Researcher: The target is an anti-sigma factor antagonist from Bacteroidota, possibly one domain of it: MNFSFTQNKSAHVTVFFLQGRLMEKHHATALINEIENALANGCNKFILNLEKLEYLNSTGLGVLISLYTKIRNHSGELILSNISEPVKKLILISKLNSVFTIIENTDDAKKYFQTKPIS

The starting minibinder is: SEFEEKLARLEEELREMLDALPDDLSAEEREEGIAAAVEEIIDVKLGRYLESFSPEEALERYIVASLRALRVVEEYRARQ

This is the structural model for those sequences.
């Protein structure tokens, strides 16, 4: 399945629901643009729901890292939710598990943002 | 740059460690060997190199190296 996403915005958090296969940088151009637009509009709390992300390789993981870096550079925070076991193993083998905030599901990730002091 | 030269050496060393894994390992044993090799390269050798960097600079370099190491692992798995 080709890579795509949908989004759900609230007053506090923007959630992107990723799906398909993220294997090339250019597949994510639209997602990157939407995150840049949200940051420009003052939104700084993001969740990537990965439940339907069927496949992710090193290039795709690099895209997620670039989003993390971009959001952090705007004093924002990114959470990954609903990661599958294959994606979890990819993050662990690459030793990037210390970089991402990973929470079991989107609802818990939203609660995390509601209870966390602004840093 | 010095960092790019360090990365190239670590990447080649990782490739050599992976190629040295026995051909007759079970799938589970092979994955354990891969994880151990990446840990030695990233957590031990790169970690030591990064000790003199600020936390922010170290994080940036850690991320780059980790993605490079994953690519080496992907190439290794493809030829298995």

All structures and changes in binding discussed here are predictions, not measurements.

The first round makes E56R and E60D in the binder's third helix. E56 grazes the target's R72, and E60 has no lasting contact. What happens?

Modeller: The pair is computed to be favorable and becomes the current lead. D60 forms a salt bridge with the target's R72, and R56 packs against that same arginine despite their like charges. The salt bridge is a plausible source of the gain, though the two changes aren't separated.

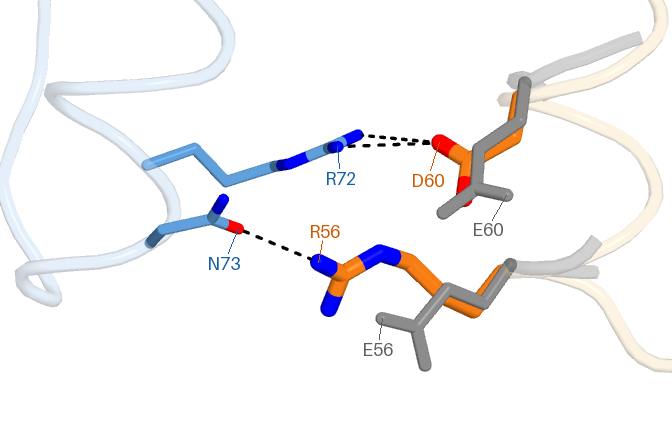
Binder changes E56R and E60D beside target R72 and N73, with old side chains gray, new ones orange and target residues blue. Only one of the repeated predictions is pictured each time, with dashes for its possible hydrogen bonds; the text goes by what most predictions agree on, which may be fewer bonds.

Researcher: Next come V38L and R56K. V38, in the second helix, brushes the target's I93 and K95, while R56 lies against its R72.

Modeller: Together they are computed to be unfavorable. L38 packs on the target's I93, but K56 makes no steady contact. Arginines can stack their flat ends, which lysine cannot do, so lost stacking may matter. The bulkier leucine could also be responsible.

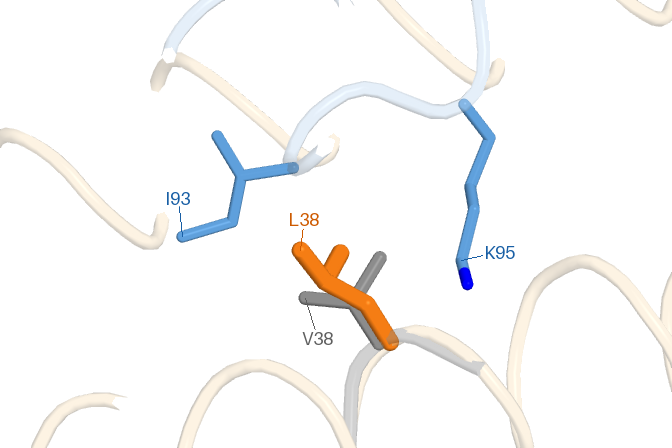
Binder change V38L with target I93 and K95.

Researcher: What about I63A alone? That third-helix isoleucine rests on the target's I65 and V99.

Modeller: The change is computed to be unfavorable. Alanine still reaches the target's I65 but loses V99, and the binder's L67 loses its contact with the target's L96. A methyl group is probably too small to fill this hydrophobic patch.

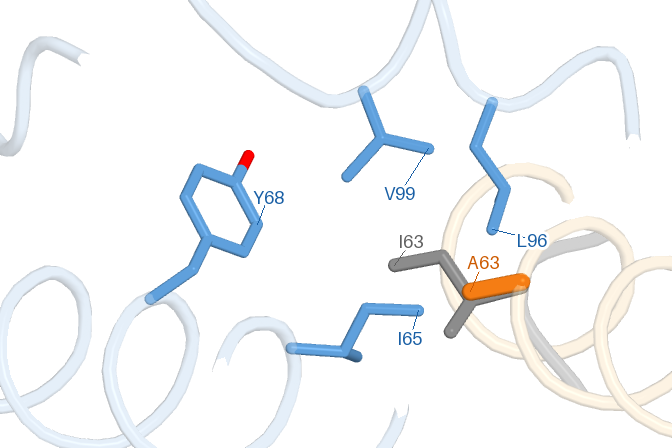
Binder change I63A with target I65, Y68, L96 and V99.

Researcher: Now D60W with L70M. D60 holds the salt bridge to the target's R72, and L70, further along the third helix, sits against its S58, L90 and S94.

Modeller: This round is computed to be unfavorable. Tryptophan gives up the salt bridge and finds no steady partner, while M70 touches the target's I93 and S94, leaving S58 and L90. The binder's I34, R56 and L67 also lose interactions with the target's I93, R72 and L96, respectively. Either the missing charge or the altered packing could be the cause.

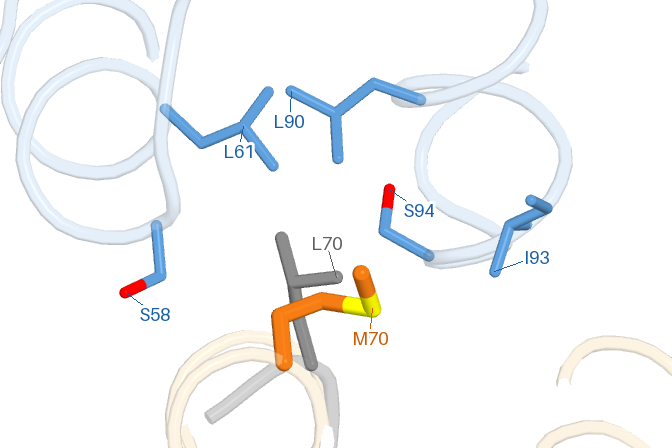
Binder change L70M with target S58, L61, L90, I93 and S94.

Researcher: Take Y62S and S66L, both in the third helix. Y62 hydrogen-bonds to the backbone of the target's K95 and packs on K95 and V99. S66 bonds to the backbone of the target's S94 and touches L96.

Modeller: That combination is computed to be strongly unfavorable, and the binder has no reliable placement. Serine may be too short at 62, while leucine at 66 has no hydroxyl and could crowd the target. Both backbone hydrogen bonds are put at risk together.

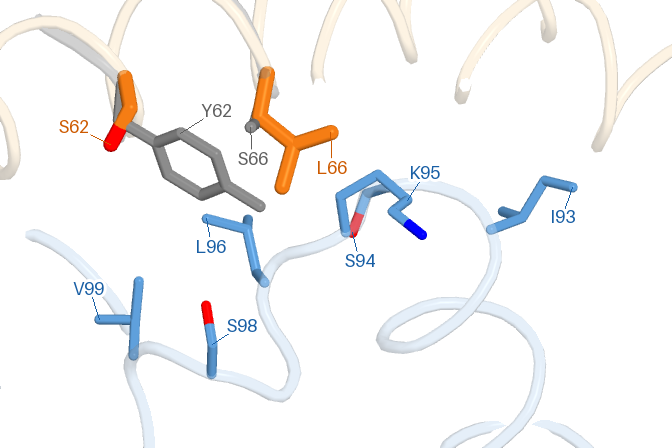
Binder changes S66L and Y62S, overlaid on the earlier design's pose, with target I93, S94, K95, L96, S98 and V99.

Researcher: How do I63T and E74R fare? I63 contacts the target's I65 and V99. E74, late in the third helix, packs on the target's S58 and hydrogen-bonds to both its side chain and backbone.

Modeller: They are computed to be very unfavorable, leaving the binding arrangement uncertain. Threonine brings a polar group to a hydrophobic patch, and arginine replaces a hydrogen-bond acceptor with a donor of opposite charge. This round cannot divide the loss between them.

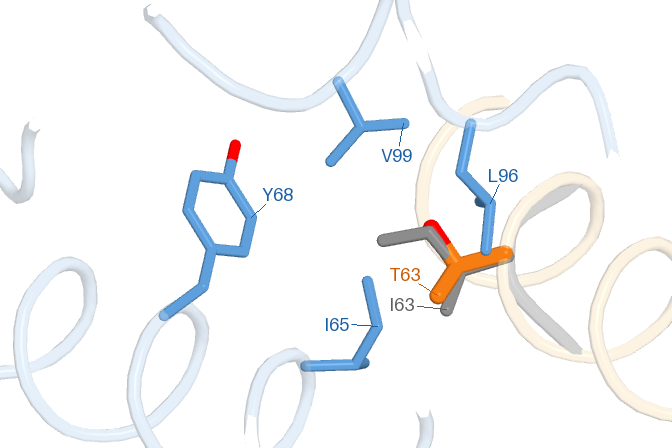
Binder change I63T, overlaid on the earlier design's pose, with target I65, Y68, L96 and V99.

Researcher: And R71F by itself? This third-helix arginine only skims the target's S58 and T59.

Modeller: It is computed to be unfavorable. Phenylalanine makes no persistent contact with the target. An aromatic ring may suit this polar edge poorly, but such faint contacts don't explain the result well.

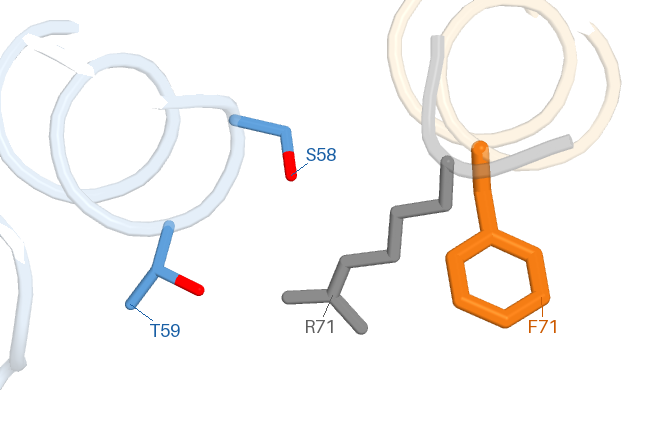
Binder change R71F with target S58 and T59.

Researcher: The next round pairs I34T with I63T. I34, in the second helix, leans on the target's I93, and I63 on its I65 and V99.

Modeller: The two threonines are computed to be unfavorable. T34 still touches the target's I93, and T63 keeps I65 while trading V99 for L96. Smaller, more polar side chains probably cover these hydrophobic residues less well. Since a placement survives here with I63T, E74R likely contributed to the earlier, larger loss.

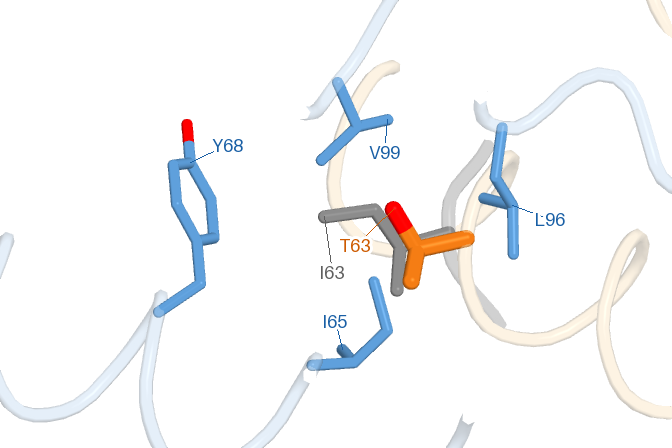
Binder change I63T with target I65, Y68, L96 and V99.

Researcher: Consider Y62L and L70N. Y62 has its backbone bond to the target's K95 and its packing on K95 and V99, while L70 meets the target's S58, L90 and S94.

Modeller: The effect is computed to be highly unfavorable, with no trustworthy pose. Leucine's side chain cannot hydrogen-bond at 62, and asparagine puts a polar amide near the target's L90. Either could undermine the interface.

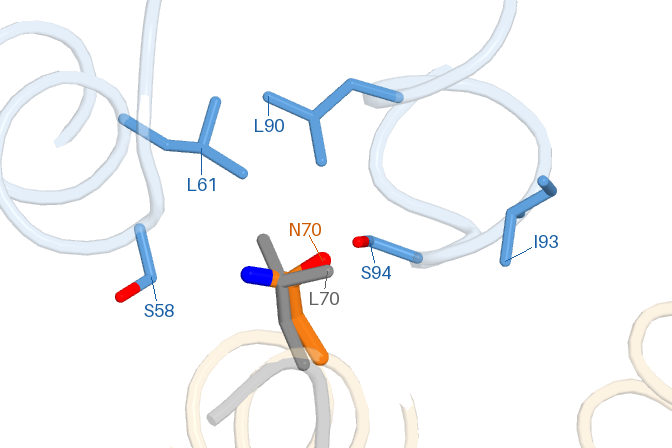
Binder change L70N with target S58, L61, L90, I93 and S94.

Researcher: What of Y62V with R71K? The tyrosine engages the target's K95 and V99, and the arginine lightly touches its S58 and T59.

Modeller: These changes are computed to be unfavorable. V62 loses the hydrogen bond and only grazes the target's K95, while K71 just brushes its S58. Valine's short, nonpolar side chain is the likelier problem, though R71K may contribute.

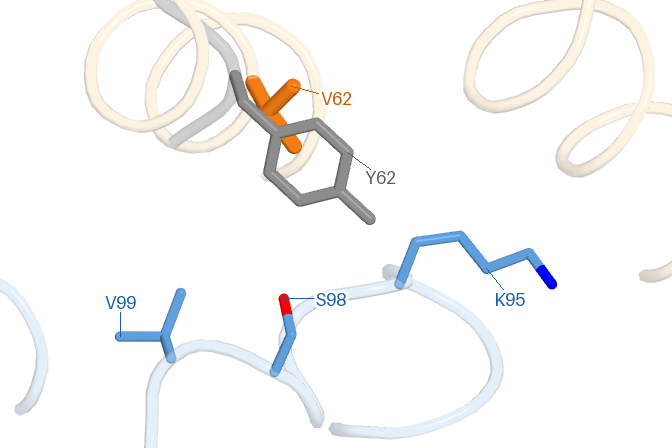
Binder change Y62V with target K95, S98 and V99.

Researcher: Then R71A and E74D. R71 is loosely beside the target's S58 and T59, and E74 makes its hydrogen bonds to S58.

Modeller: This pair is computed to be strongly unfavorable, and no dependable complex emerges. Aspartate keeps the negative charge but is one carbon shorter, so it may not reach the target's S58 properly. The loss of the arginine could add to that.

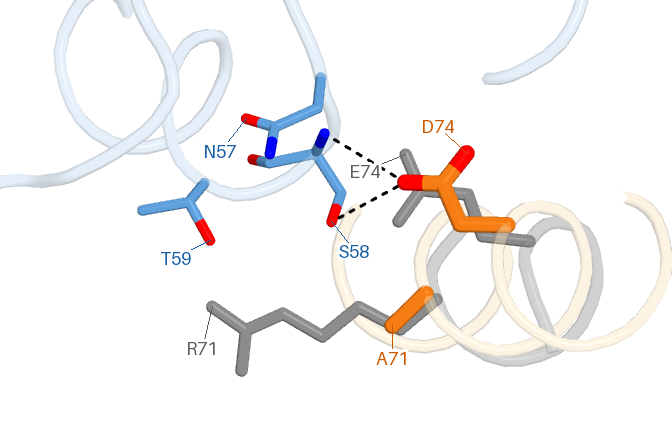
Binder changes E74D and R71A with target N57, S58 and T59.

Researcher: Now Y62L comes with R71M, replacing the tyrosine against the target's K95 and V99 and the arginine near its S58 and T59.

Modeller: Here the result is computed to be unfavorable. L62 has only a glancing contact with the target's S98, and M71 with its S58. Losing the backbone bond to K95 is a likely cost. The binder still finds a pose with Y62L, which suggests that L70N deepened the earlier loss.

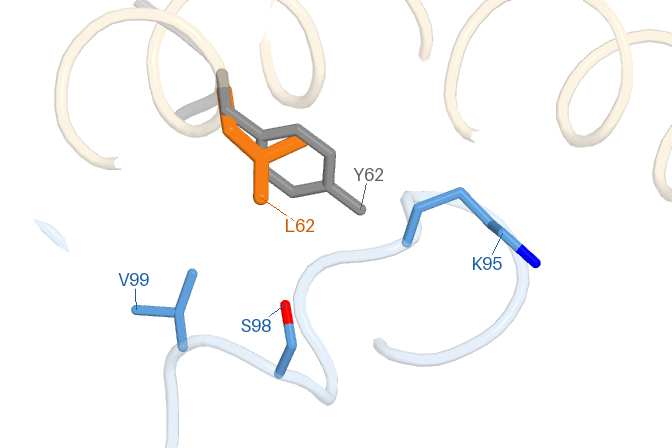
Binder change Y62L with target K95, S98 and V99.

Researcher: What does E74A do alone, replacing the glutamate bonded to the target's S58?

Modeller: That single change is computed to be very unfavorable, with no convincing placement on the target. Alanine has no side-chain group to accept hydrogen bonds. Taken with the arginine and aspartate variants, this suggests that the site needs both glutamate's carboxylate and its reach.

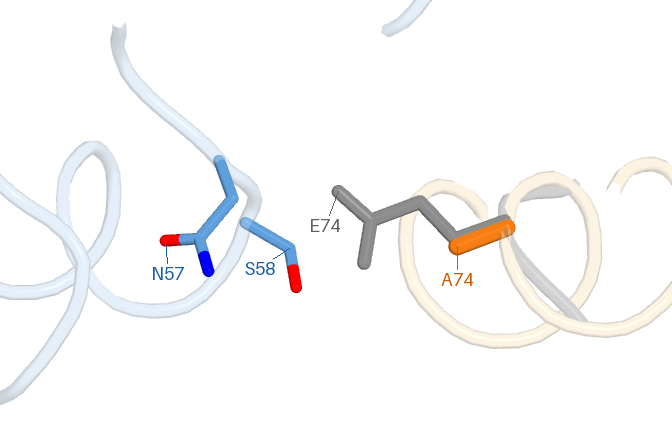
Binder change E74A, overlaid on the earlier design's pose, with target N57 and S58.

Researcher: And L70E alone, where leucine packs against the target's S58, L90 and S94?

Modeller: It is computed to be highly unfavorable, and the pose becomes unreliable. Burying a charge near the target's L90 would mean stripping away water with little compensation. Alongside the asparagine and methionine rounds, this points to a need for hydrophobic character and perhaps for leucine's shape.

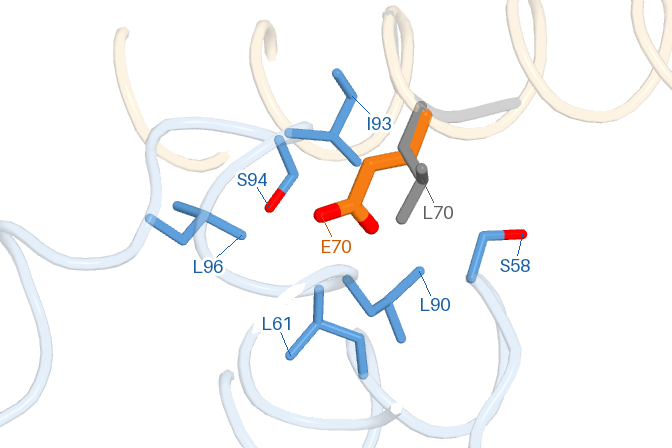
Binder change L70E, overlaid on the earlier design's pose, with target S58, L61, L90, I93, S94 and L96.

Researcher: Next are D19N and R77M. D19, in the first helix, has no regular contact with the target, and R77, near the end of the third, grazes its I93.

Modeller: The combination is computed to be favorable, so it becomes the current lead, keeping R56 and D60. Neither new residue contacts the target steadily, but the binder's E31, in the second helix, gains a salt bridge with the target's K89. Removing the arginine might make it easier for that lysine to approach, though the link is indirect and neither change is isolated.

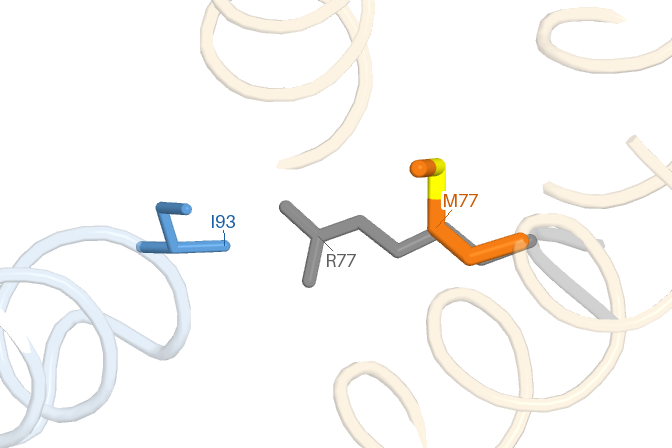
Binder change R77M with target I93.

Researcher: How about A8R? That first-helix alanine has no sustained contact with the target.

Modeller: It is computed to be about neutral, and the current lead stays as it is. Arginine makes no steady contact either, probably because this position is too far from the interface.

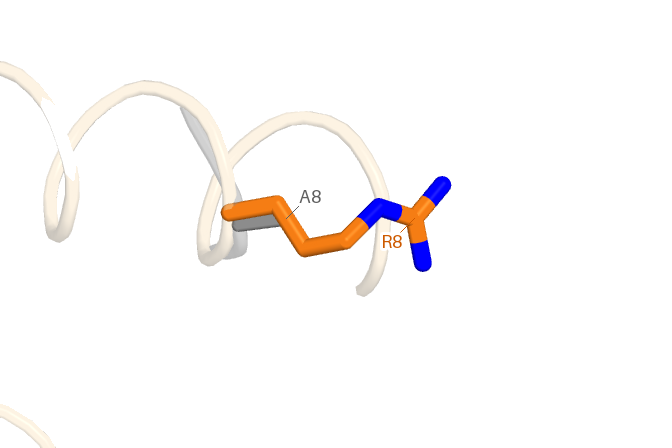
Binder change A8R, with no target residue close enough to be drawn.

Researcher: What happens with Y62K? Tyrosine supplies the hydrogen bond to the backbone of the target's K95 and packs on K95 and V99.

Modeller: Lysine is computed to be favorable and joins the current lead. It keeps the backbone bond and the packing on the target's K95, and although it leaves V99, the binder's I63 gains contact with the target's L96. Like tyrosine, lysine is long and ends in a hydrogen-bond donor. Serine is short, and valine and leucine lack a donor, so reach and a donating tip seem to matter more than a ring.

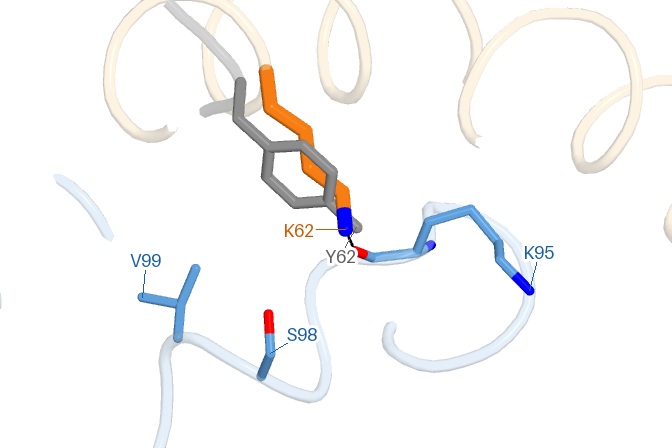
Binder change Y62K with target K95, S98 and V99.

Researcher: Which design is best overall?

Modeller: The one carrying D19N, E56R, E60D, Y62K and R77M. It is predicted to bind far better than the start, with a confidently modelled interface: SEFEEKLARLEEELREMLNALPDDLSAEEREEGIAAAVEEIIDVKLGRYLESFSPREALDRKIVASLRALRVVEEYMARQ

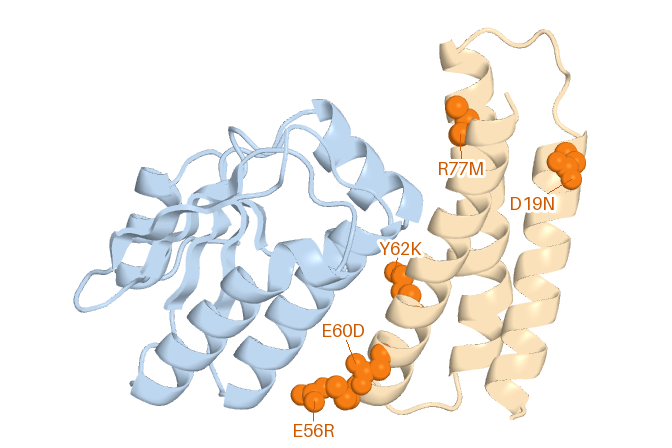
The whole final complex, with the target pale blue, the binder pale orange and side chains that differ from the start as orange spheres.

Researcher: What does this target want from a binder?

Modeller: The predictions favor a helix with hydrophobic side chains held in place by polar contacts. The binder's I63, L67 and L70 cover the target's L61, I65, L90, L96 and V99. Glutamate at 74 bonds to the target's S58, a long donor at 62 reaches the backbone of its K95, and serine at 66 bonds to the backbone of its S94, although that serine is only varied in a pair.

Around this core, the favored design places acidic residues by the target's positive charges: binder D60 with R72, E31 with K89 and D43 with K95. The binder's R56 also packs on the target's R72, and I42 on its K95.

The predictions argue against shortening or replacing glutamate at 74, putting polar or charged groups at 70, shrinking 63, using short or purely hydrophobic side chains at 62, and placing phenylalanine at 71.